Scientist: The starting design is an antibody Fv against ribosomal protein uL22 from the Microgenomates group.

Target: MEIIAKSTFIRPTPRKLRLVADQIRGLGVAQAEAILKNLNKQGAKPLLMVLKQGIGNAVNNFKLNKDNLRIKQLEIGEGPRMKRTRFVSRGRVHQIQKRLSHIKMVLEEGEKNGTKS

Fv, with heavy chain (HC) and light chain (LC) each numbered sequentially: VH: QVQLVQSGAEVKKPGASVKVSCRASGYTFEYYDISWVRQAPGQGLEWMGWIHPFLDESDYSQKLQGRVTMTTDTSTNTVYMELRTLQSDDTAVYYCARLGNFNLEVTGYNPEAVWGQGTTVTVSS VL: DVVMTQSPLSLPVTLGQPASISCRSSQSVVDGFGYTQLNWFQQGPGQSPRRLIYKVSNRDSGVPDRFSGSGSGTDFTLKISRVEAEDVGVYYCMQDYLTTSTFGGGTKVEIK

A model of the two together, with the target as the first chain:
């Protein structure tokens, strides 16, 4: 069973998010949670939020076992650019653009051994 | 049982600031943004901005950028909206709201939109 | 910011008759997953607003089926198939597809 959690228009750029995403892709959710909680990177908070929401839905709404959940798929999509204001000299305003991101995370209940049915 | 309970009415003079609180209950506060919407007497709804407690992110309407600041206190599940340099046309009812699926979608989940009761702010000389 | 333009400003309606409210966005409001983030809100006299419709056409919980939303691109419509006395109030469209949101100017529905 797959649980999909998506978040759109996330502030960290796709590059920043992908660096963090690469550290947790394919992991069990408990291990991924621990990494994200202790990671001092801009992308860690949005990914942790999406992970926690996906876990919460899986456990509370679909009665899945958290210990068996893993990140099956984790994609970082490119969104539109958002203008940001930055002061570059006294009294002057400089607009910069940063690309927003999308997160798609798919959780699934891991199979211990695929054994019998 | 999701509730947003706002602080009481305020009367201010031009040039002052106002800070309105919005206490949330009945859901996991950190995981949802809270928006602020105001309505001047006899006028329509005006979106002011939002803040996300966990992400520590906010954005504001272009009109209010520079005069408004939103903060959160996760220990009390409370959002604050501060509007500075008040003018008479800032007289309005100020609502906090959790408007639902903003920026997040999870399988089989669509959170209900919930509004606070409103806080009347009157700016008069 | 995305500008949301509603029409009409005022809509007097006879009980039991249909009502139709238009909303136009100044640009596309489709999010990164292909959903059109266009919502409709209702505000009765002296009340806080409530959401009626999200993502163009989905009724919120407890909203009567006489309310329906439709539209595509930049043009959207809220319809009330048979207006009841309790439907009096102001209706707003709202976009929330990016990091900011905007309301339309509102349409006041009255019984004539």
């Amino acid at each position: 069973m797959e649980i999909i959690a998506k978040s759109t228009f996330i502030r960290p750029t796709p590059r920043k998010l992908r660096l963090v995403a690469d550290q947790i892709r394919g992991l069990g959710v408990a291990q991924a949670e621990a990494i994200l909680k202790n990671l001092n990177k801009q992308g860690a908070k949005p990914l942790l939020m999406v992970l926690k929401q996906g876990i919460g839905n899986a456990v509370n709404n679909f009665k899945l076992n958290k210990d068996n959940l893993r990140i099956k798929q984790l994609e970082i999509g490119e969104g539109p650019r958002m203008k940001r204001t930055r002061f570059v000299s006294r009294g002057r305003v400089h607009q910069i653009q940063k690309r927003l991101s999308h997160i798609k995370m798919v959780l699934e209940e891991g199979e211990k051994n695929g054994t019998k049915s | 049982q999701v509730q947003l309970v706002q602080s009481g009415a305020e009367v201010k003079k031009p040039g002052a600031s106002v800070k309105v609180s919005c206490r949330a209950s009945g859901y996991t506060f950190e995981y949802y943004d809270i928006s602020w919407v105001r309505q001047a007497p006899g006028q329509g709804l005006e979106w002011m901005g939002w803040i996300h407690p966990f992400l520590d992110e906010s954005d504001y309407s272009q009109k209010l950028q520079g005069r408004v600041t939103m903060t959160t206190d996760t220990s009390t599940n409370t959002v604050y909206m501060e509007l500075r340099t008040l003018q008479s046309d800032d007289t309005a009812v100020y609502y906090c709201a959790r408007l639902g699926n903003f920026n997040l979608e999870v399988t089989g989940y669509n959170p209900e939109a919930v509004w606070g009761q409103g806080t009347t702010v009157t700016v008069s000389s | 910011d995305v500008v949301m333009t509603q029409s009409p400003l005022s809509l007097p309606v006879t009980l039991g008759q249909p009502a139709s409210i238009s909303c136009r966005s100044s640009q596309s409001v489709v999010d990164g997953f292909g959903y059109t983030q266009l919502n409709w809100f209702q505000q009765g006299p002296g009340q806080s607003p409530r959401r009626l419709i999200y993502k163009v056409s989905n009724r919120d919980s407890g909203v009567p089926d006489r309310f329906s939303g439709s539209g595509s691109g930049t043009d959207f419509t809220l319809k009330i198939s048979r207006v009841e006395a309790e439907d009096v109030g102001v209706y707003y469209c709202m976009q929330d597809y990016l990091t900011t949101s905007t309301f339309g100017g509102g349409t006041k529905v009255e019984i004539k």

How does it sit?

Colleague: HC CDR3 forms backbone hydrogen bonds along a target strand, at I4, K6 and T8. HC CDR1 and CDR2 cover the target helix bearing K45, M49 and Q53, while HC E57 and D59 pair with target R11. The LC gathers around target F9. All structures and binding outcomes here are computational predictions, presumably plausible but not measured.

Scientist: What does LC Y97F do in CDR3?

Colleague: It ranks about level with the start, which remains the reference. Either ring packs against target F9, so the hydroxyl seems dispensable.

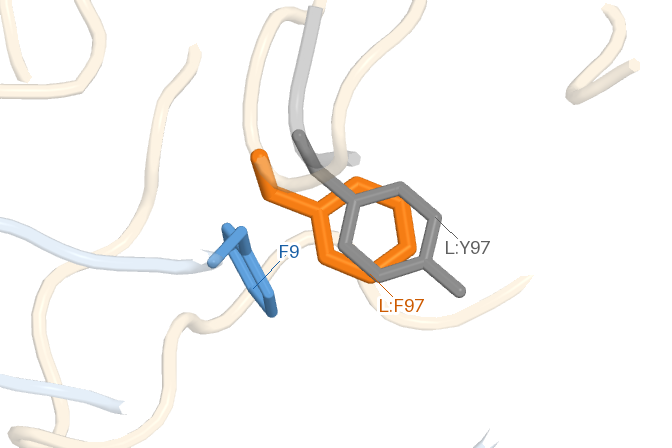
LC Y97F beside target F9, with the old side chain gray, the new one orange and target residues blue. Here and below, any dashes link polar atoms that lie close in one sampled model; the discussion ignores those that don't recur across predictions.

Scientist: And HC F54Y with LC D31N?

Colleague: Predicted affinity rises, and this variant becomes the reference. HC Y54 keeps target K45 and L48 but lets go of M49, while LC N31 lies against F9 as the aspartate does. These contacts don't explain the gain, and neither mutation can be credited alone.

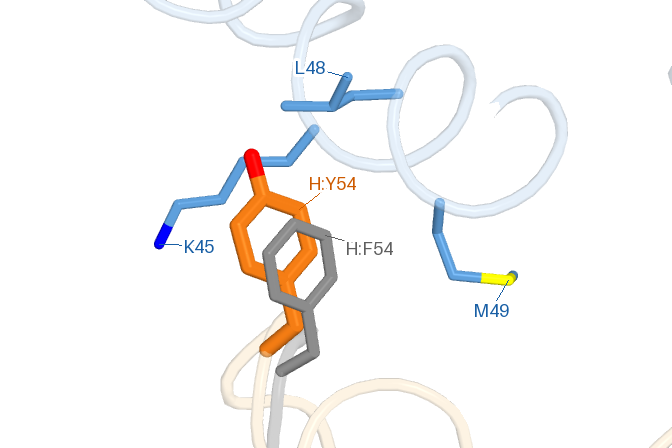
HC F54Y with target K45, L48 and M49.

Scientist: What about HC D59S in CDR2?

Colleague: It ranks worse and is dropped. In the reference, HC D59 forms a salt bridge with target R84. Serine cannot supply that charge, which may be why the variant has no reliable placement.

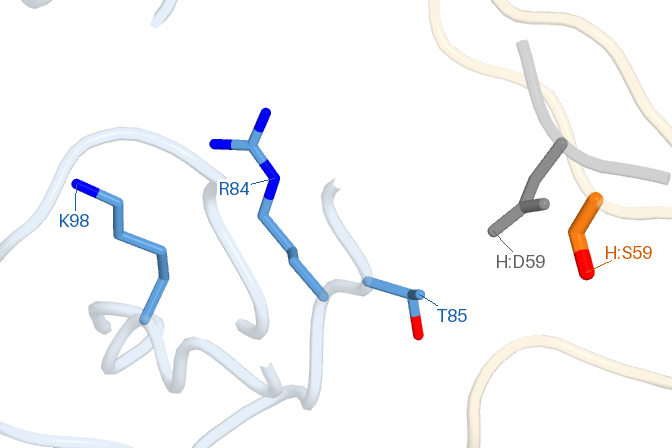
HC D59S with target R84, T85 and K98.

Scientist: How does HC Y109P fare in CDR3?

Colleague: The ranking hardly moves, so the reference stands. Tyrosine rests against target N57 and N61, whereas proline only grazes N61. HC T107 gains packing on target F62, perhaps compensating.

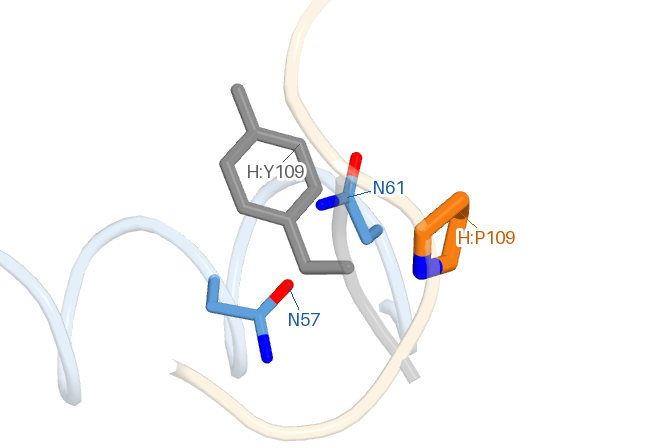
HC Y109P with target N57 and N61.

Scientist: Suppose HC N103Q comes with LC D96N?

Colleague: Predicted binding is much the same, and the pair isn't adopted. The longer HC Q103 keeps the backbone bond to target T8, adds hydrogen bonds to S7 and F9, and packs on I10 instead of T8, with no net benefit. LC position 96 has no lasting target contact either way.

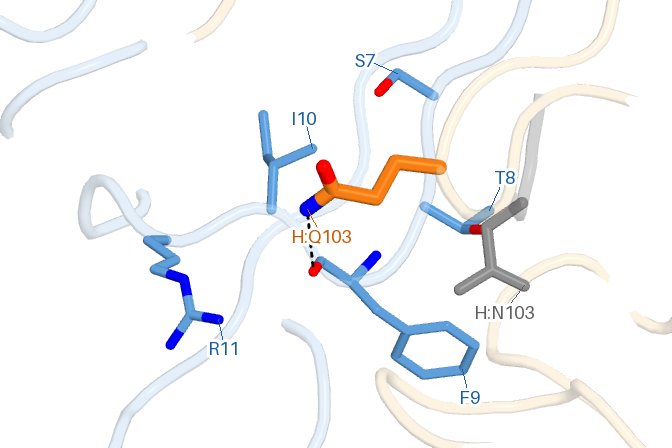
HC N103Q with target S7 through R11.

Scientist: And those two together with HC F102L and LC G32P?

Colleague: That variant is superior by the score, and all four carry forward. LC P32 settles against target T8, F9 and H102, which glycine only brushes, and proline may also stiffen CDR1. HC L102 just reaches T8, where phenylalanine has no stable contact. HC Q103 hydrogen-bonds along S7 to F9, and LC T99 gains packing on F9. Since the earlier pair is neutral, the added mutations probably matter, singly or in combination.

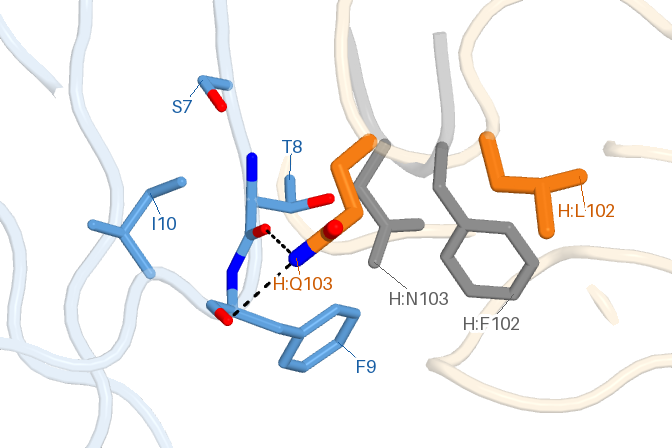
HC N103Q and F102L with target S7 through I10.

Scientist: What happens with HC D56E in CDR2?

Colleague: It ties with the reference and is left out. The longer glutamate reaches target K45 for a salt bridge, while aspartate makes no consistent contact. Solvent exposure may make that bridge worth little.

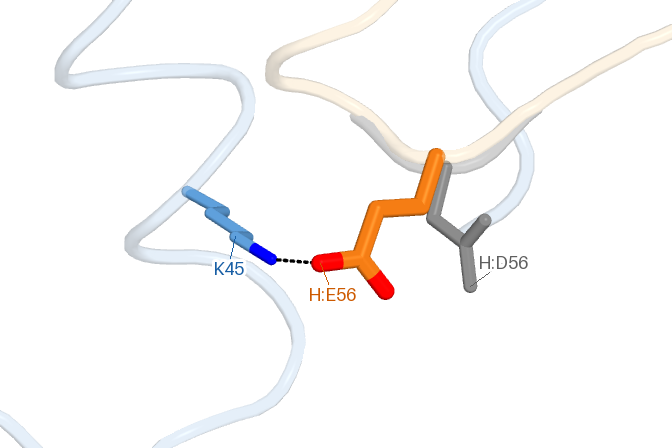
HC D56E with target K45.

Scientist: And LC F33L in CDR1?

Colleague: Predicted affinity falls, so phenylalanine stays. Its ring spans target K6 and T8 on one strand and H102 and K104 on another. Leucine keeps only the first two, apparently too small to bridge both strands.

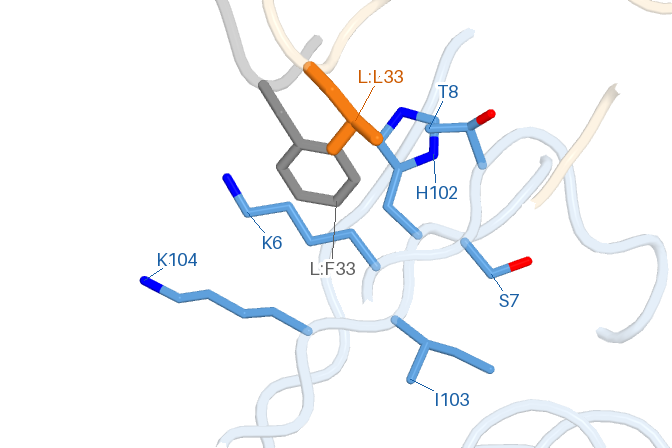
LC F33L with target K6, T8, H102 and K104.

Scientist: What does HC Y31E do in CDR1?

Colleague: It scores about evenly, leaving the reference in place. Tyrosine covers target M49, K52 and Q53, with a backbone bond to Q53, while glutamate scarcely reaches Q53. A new backbone bond from HC Y54 to target K45 may offset the loss.

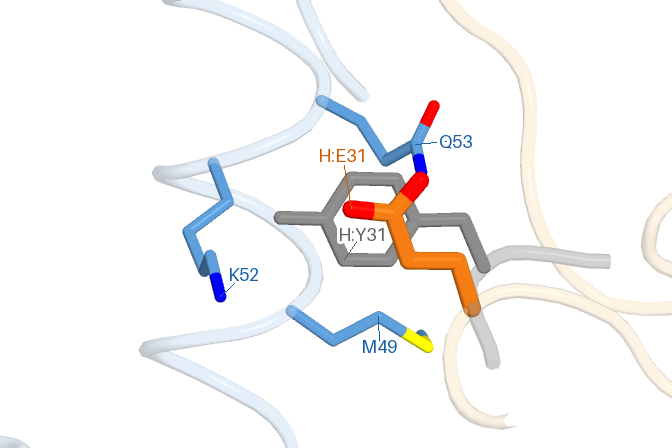
HC Y31E with target M49, K52 and Q53.

Scientist: How about HC Y109H?

Colleague: Predicted affinity holds steady, and tyrosine is retained. In this reference it only skims target Q53, N57 and N61. Histidine packs on N57 and hydrogen-bonds to N61, but as proline is also tolerated, the position seems undemanding.

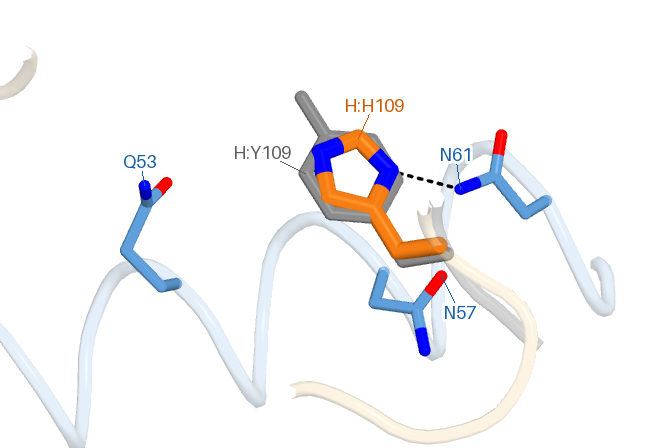
HC Y109H with target Q53, N57 and N61.

Scientist: And LC L98G in CDR3?

Colleague: It is predicted to bind better and becomes the reference. Glycine gives up most of leucine's contact with target F9, and LC Y97 moves onto that ring. Removing bulk may let the loop seat its aromatic neighbor there.

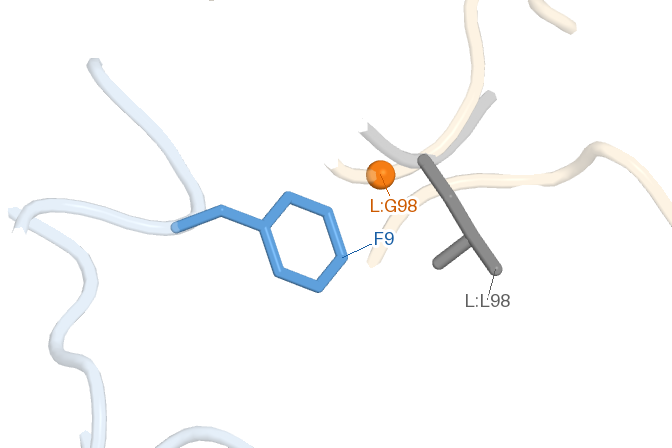
LC L98G with target F9.

Scientist: What comes of HC G100N in CDR3?

Colleague: This variant ranks better and is kept. Neither residue holds a contact with the target, so the effect is presumably indirect, through loop shape. HC Y32 gains a hydrogen bond to target Q53, HC L55 replaces Y31 on M49, and HC L102 takes over the backbone bond to S7 from Q103, which also loses its backbone pairing with T8.

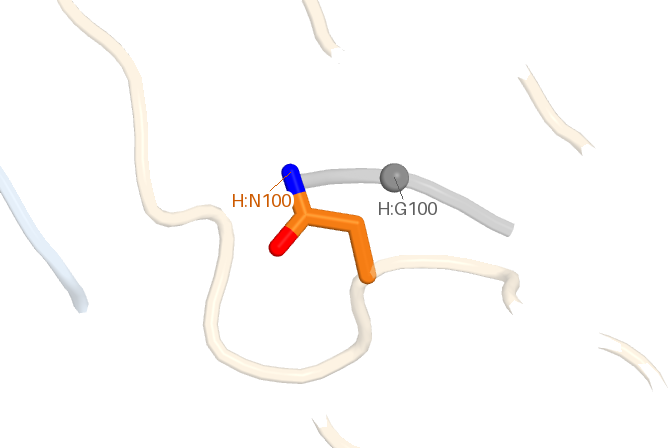
HC G100N, with the old binder laid onto the new pose and no target residue close enough to draw.

Scientist: What does HC D56E do on this background?

Colleague: Here it is superior by the score and joins the reference. Yet now aspartate has the salt bridge to target K45, and glutamate barely meets it. HC Y31 regains target M49, which may help, but the bridge itself explains neither D56E result.

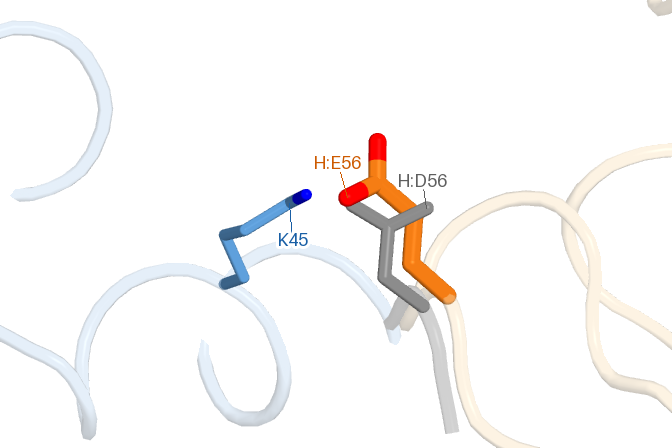
HC D56E on the updated reference, with target K45.

Scientist: And HC E105K in CDR3?

Colleague: It is predicted to bind far worse and is discarded. The backbone pairing with target K6 survives, so a likely cause is placing positive charge beside that lysine on a basic target. HC H52 gains target M49, but HC Y31 and L104 lose it, and HC Y54 loses its backbone bond to K45.

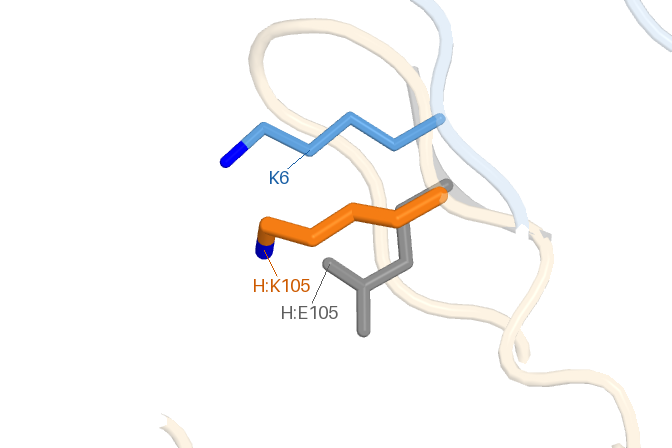
HC E105K with target K6.

Scientist: What about its neighbor, HC L104P?

Colleague: The ranking is essentially unchanged, so leucine remains. Both nonpolar side chains fit against target M49, V50 and Q53. Nearby shifts seem to cancel: HC Y31 and Y32 lose helix contacts, while HC H52 and Y109 gain some.

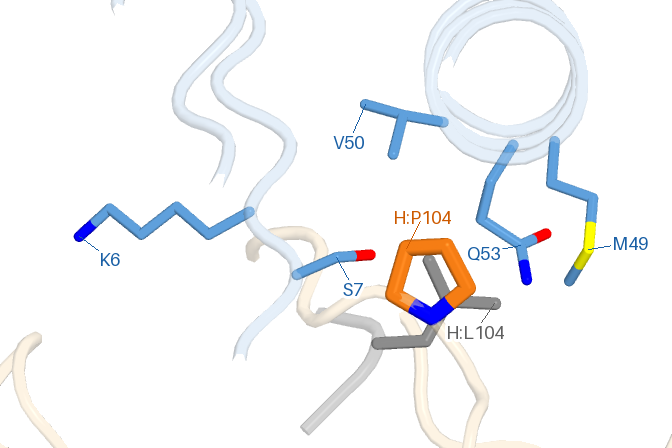
HC L104P with target K6, S7, M49, V50 and Q53.

Scientist: And reverting with HC Y54F?

Colleague: Predicted affinity is similar, and tyrosine stays. Both rings pack on target K45 and M49 with the same backbone bond to K45, and phenylalanine adds L48. The hydroxyl looks unimportant, hinting that LC D31N contributes to the earlier paired gain, though the background differs.

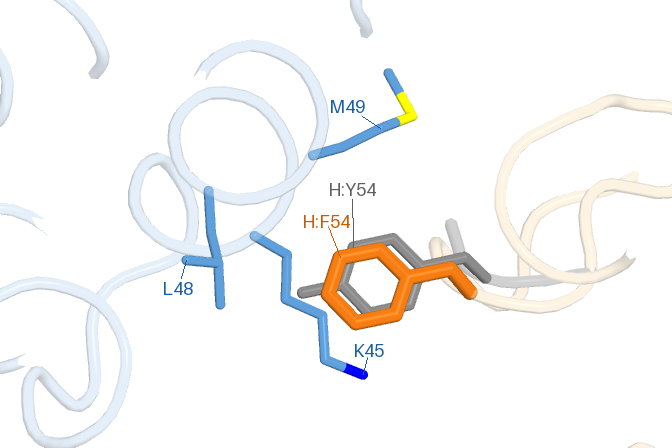
HC Y54F with target K45, L48 and M49.

Scientist: What of HC Y54D and L102F with LC N31M and G98Y?

Colleague: That variant is far inferior by the score and is rejected. It has no trustworthy pose for comparing contacts. It removes the ring lying on target K45 and M49, and adds bulk at three positions around T8 and F9. Lost packing or crowding could be responsible, but no single mutation can be blamed.

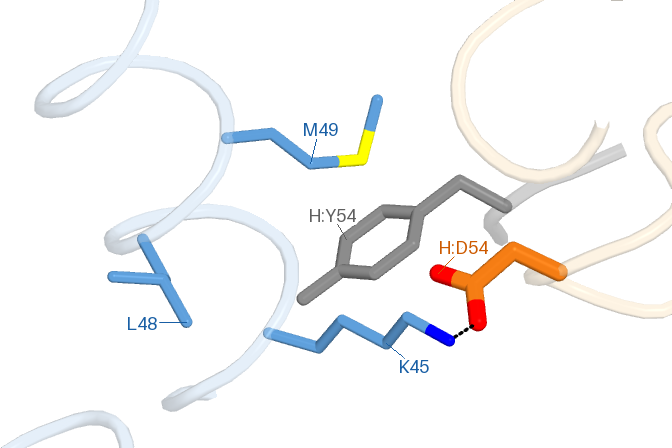
HC Y54D with target K45, L48 and M49.

Scientist: Which design is best overall?

Colleague: The one carrying HC F54Y, D56E, G100N, F102L and N103Q with LC D31N, G32P, D96N and L98G. It ranks far better than the start, with a confidently predicted interface.

Its sequence is: VH: QVQLVQSGAEVKKPGASVKVSCRASGYTFEYYDISWVRQAPGQGLEWMGWIHPYLEESDYSQKLQGRVTMTTDTSTNTVYMELRTLQSDDTAVYYCARLNNLQLEVTGYNPEAVWGQGTTVTVSS VL: DVVMTQSPLSLPVTLGQPASISCRSSQSVVNPFGYTQLNWFQQGPGQSPRRLIYKVSNRDSGVPDRFSGSGSGTDFTLKISRVEAEDVGVYYCMQNYGTTSTFGGGTKVEIK

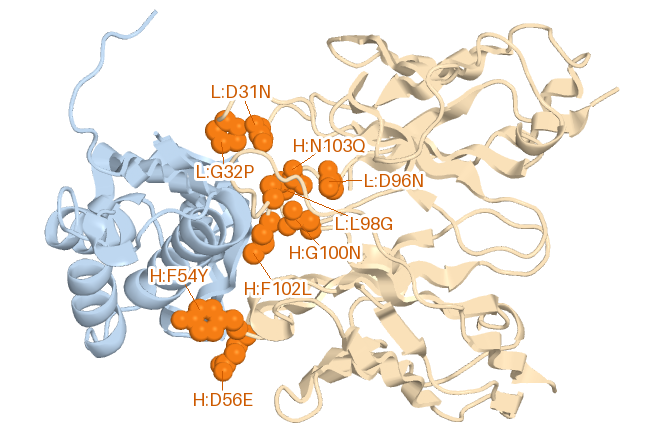
The final complex, with the target pale blue, the binder pale orange and side chains that differ from the start as orange spheres.

Scientist: So what does this target want from a binder?

Colleague: The predictions favor an HC CDR3 that pairs its backbone with target I4, K6 and T8, through HC T107, E105 and L102, with asparagine over glycine at HC 100. On the target helix, they favor an aromatic at HC 54 and nonpolar side chains at HC 55 and 104 around M49. Acidic HC E57 suits target R11, and HC 59 prefers aspartate to serine.

In the LC, they favor F33 spanning two target strands, a ring at 97 against target F9, glycine at 98 and possibly proline at 32. HC 31 and 109 appear tolerant. The changes to avoid are a positive charge at HC 105, a smaller side chain at LC 33, losing the acid at HC 59, and removing the HC 54 ring while adding bulk around target F9.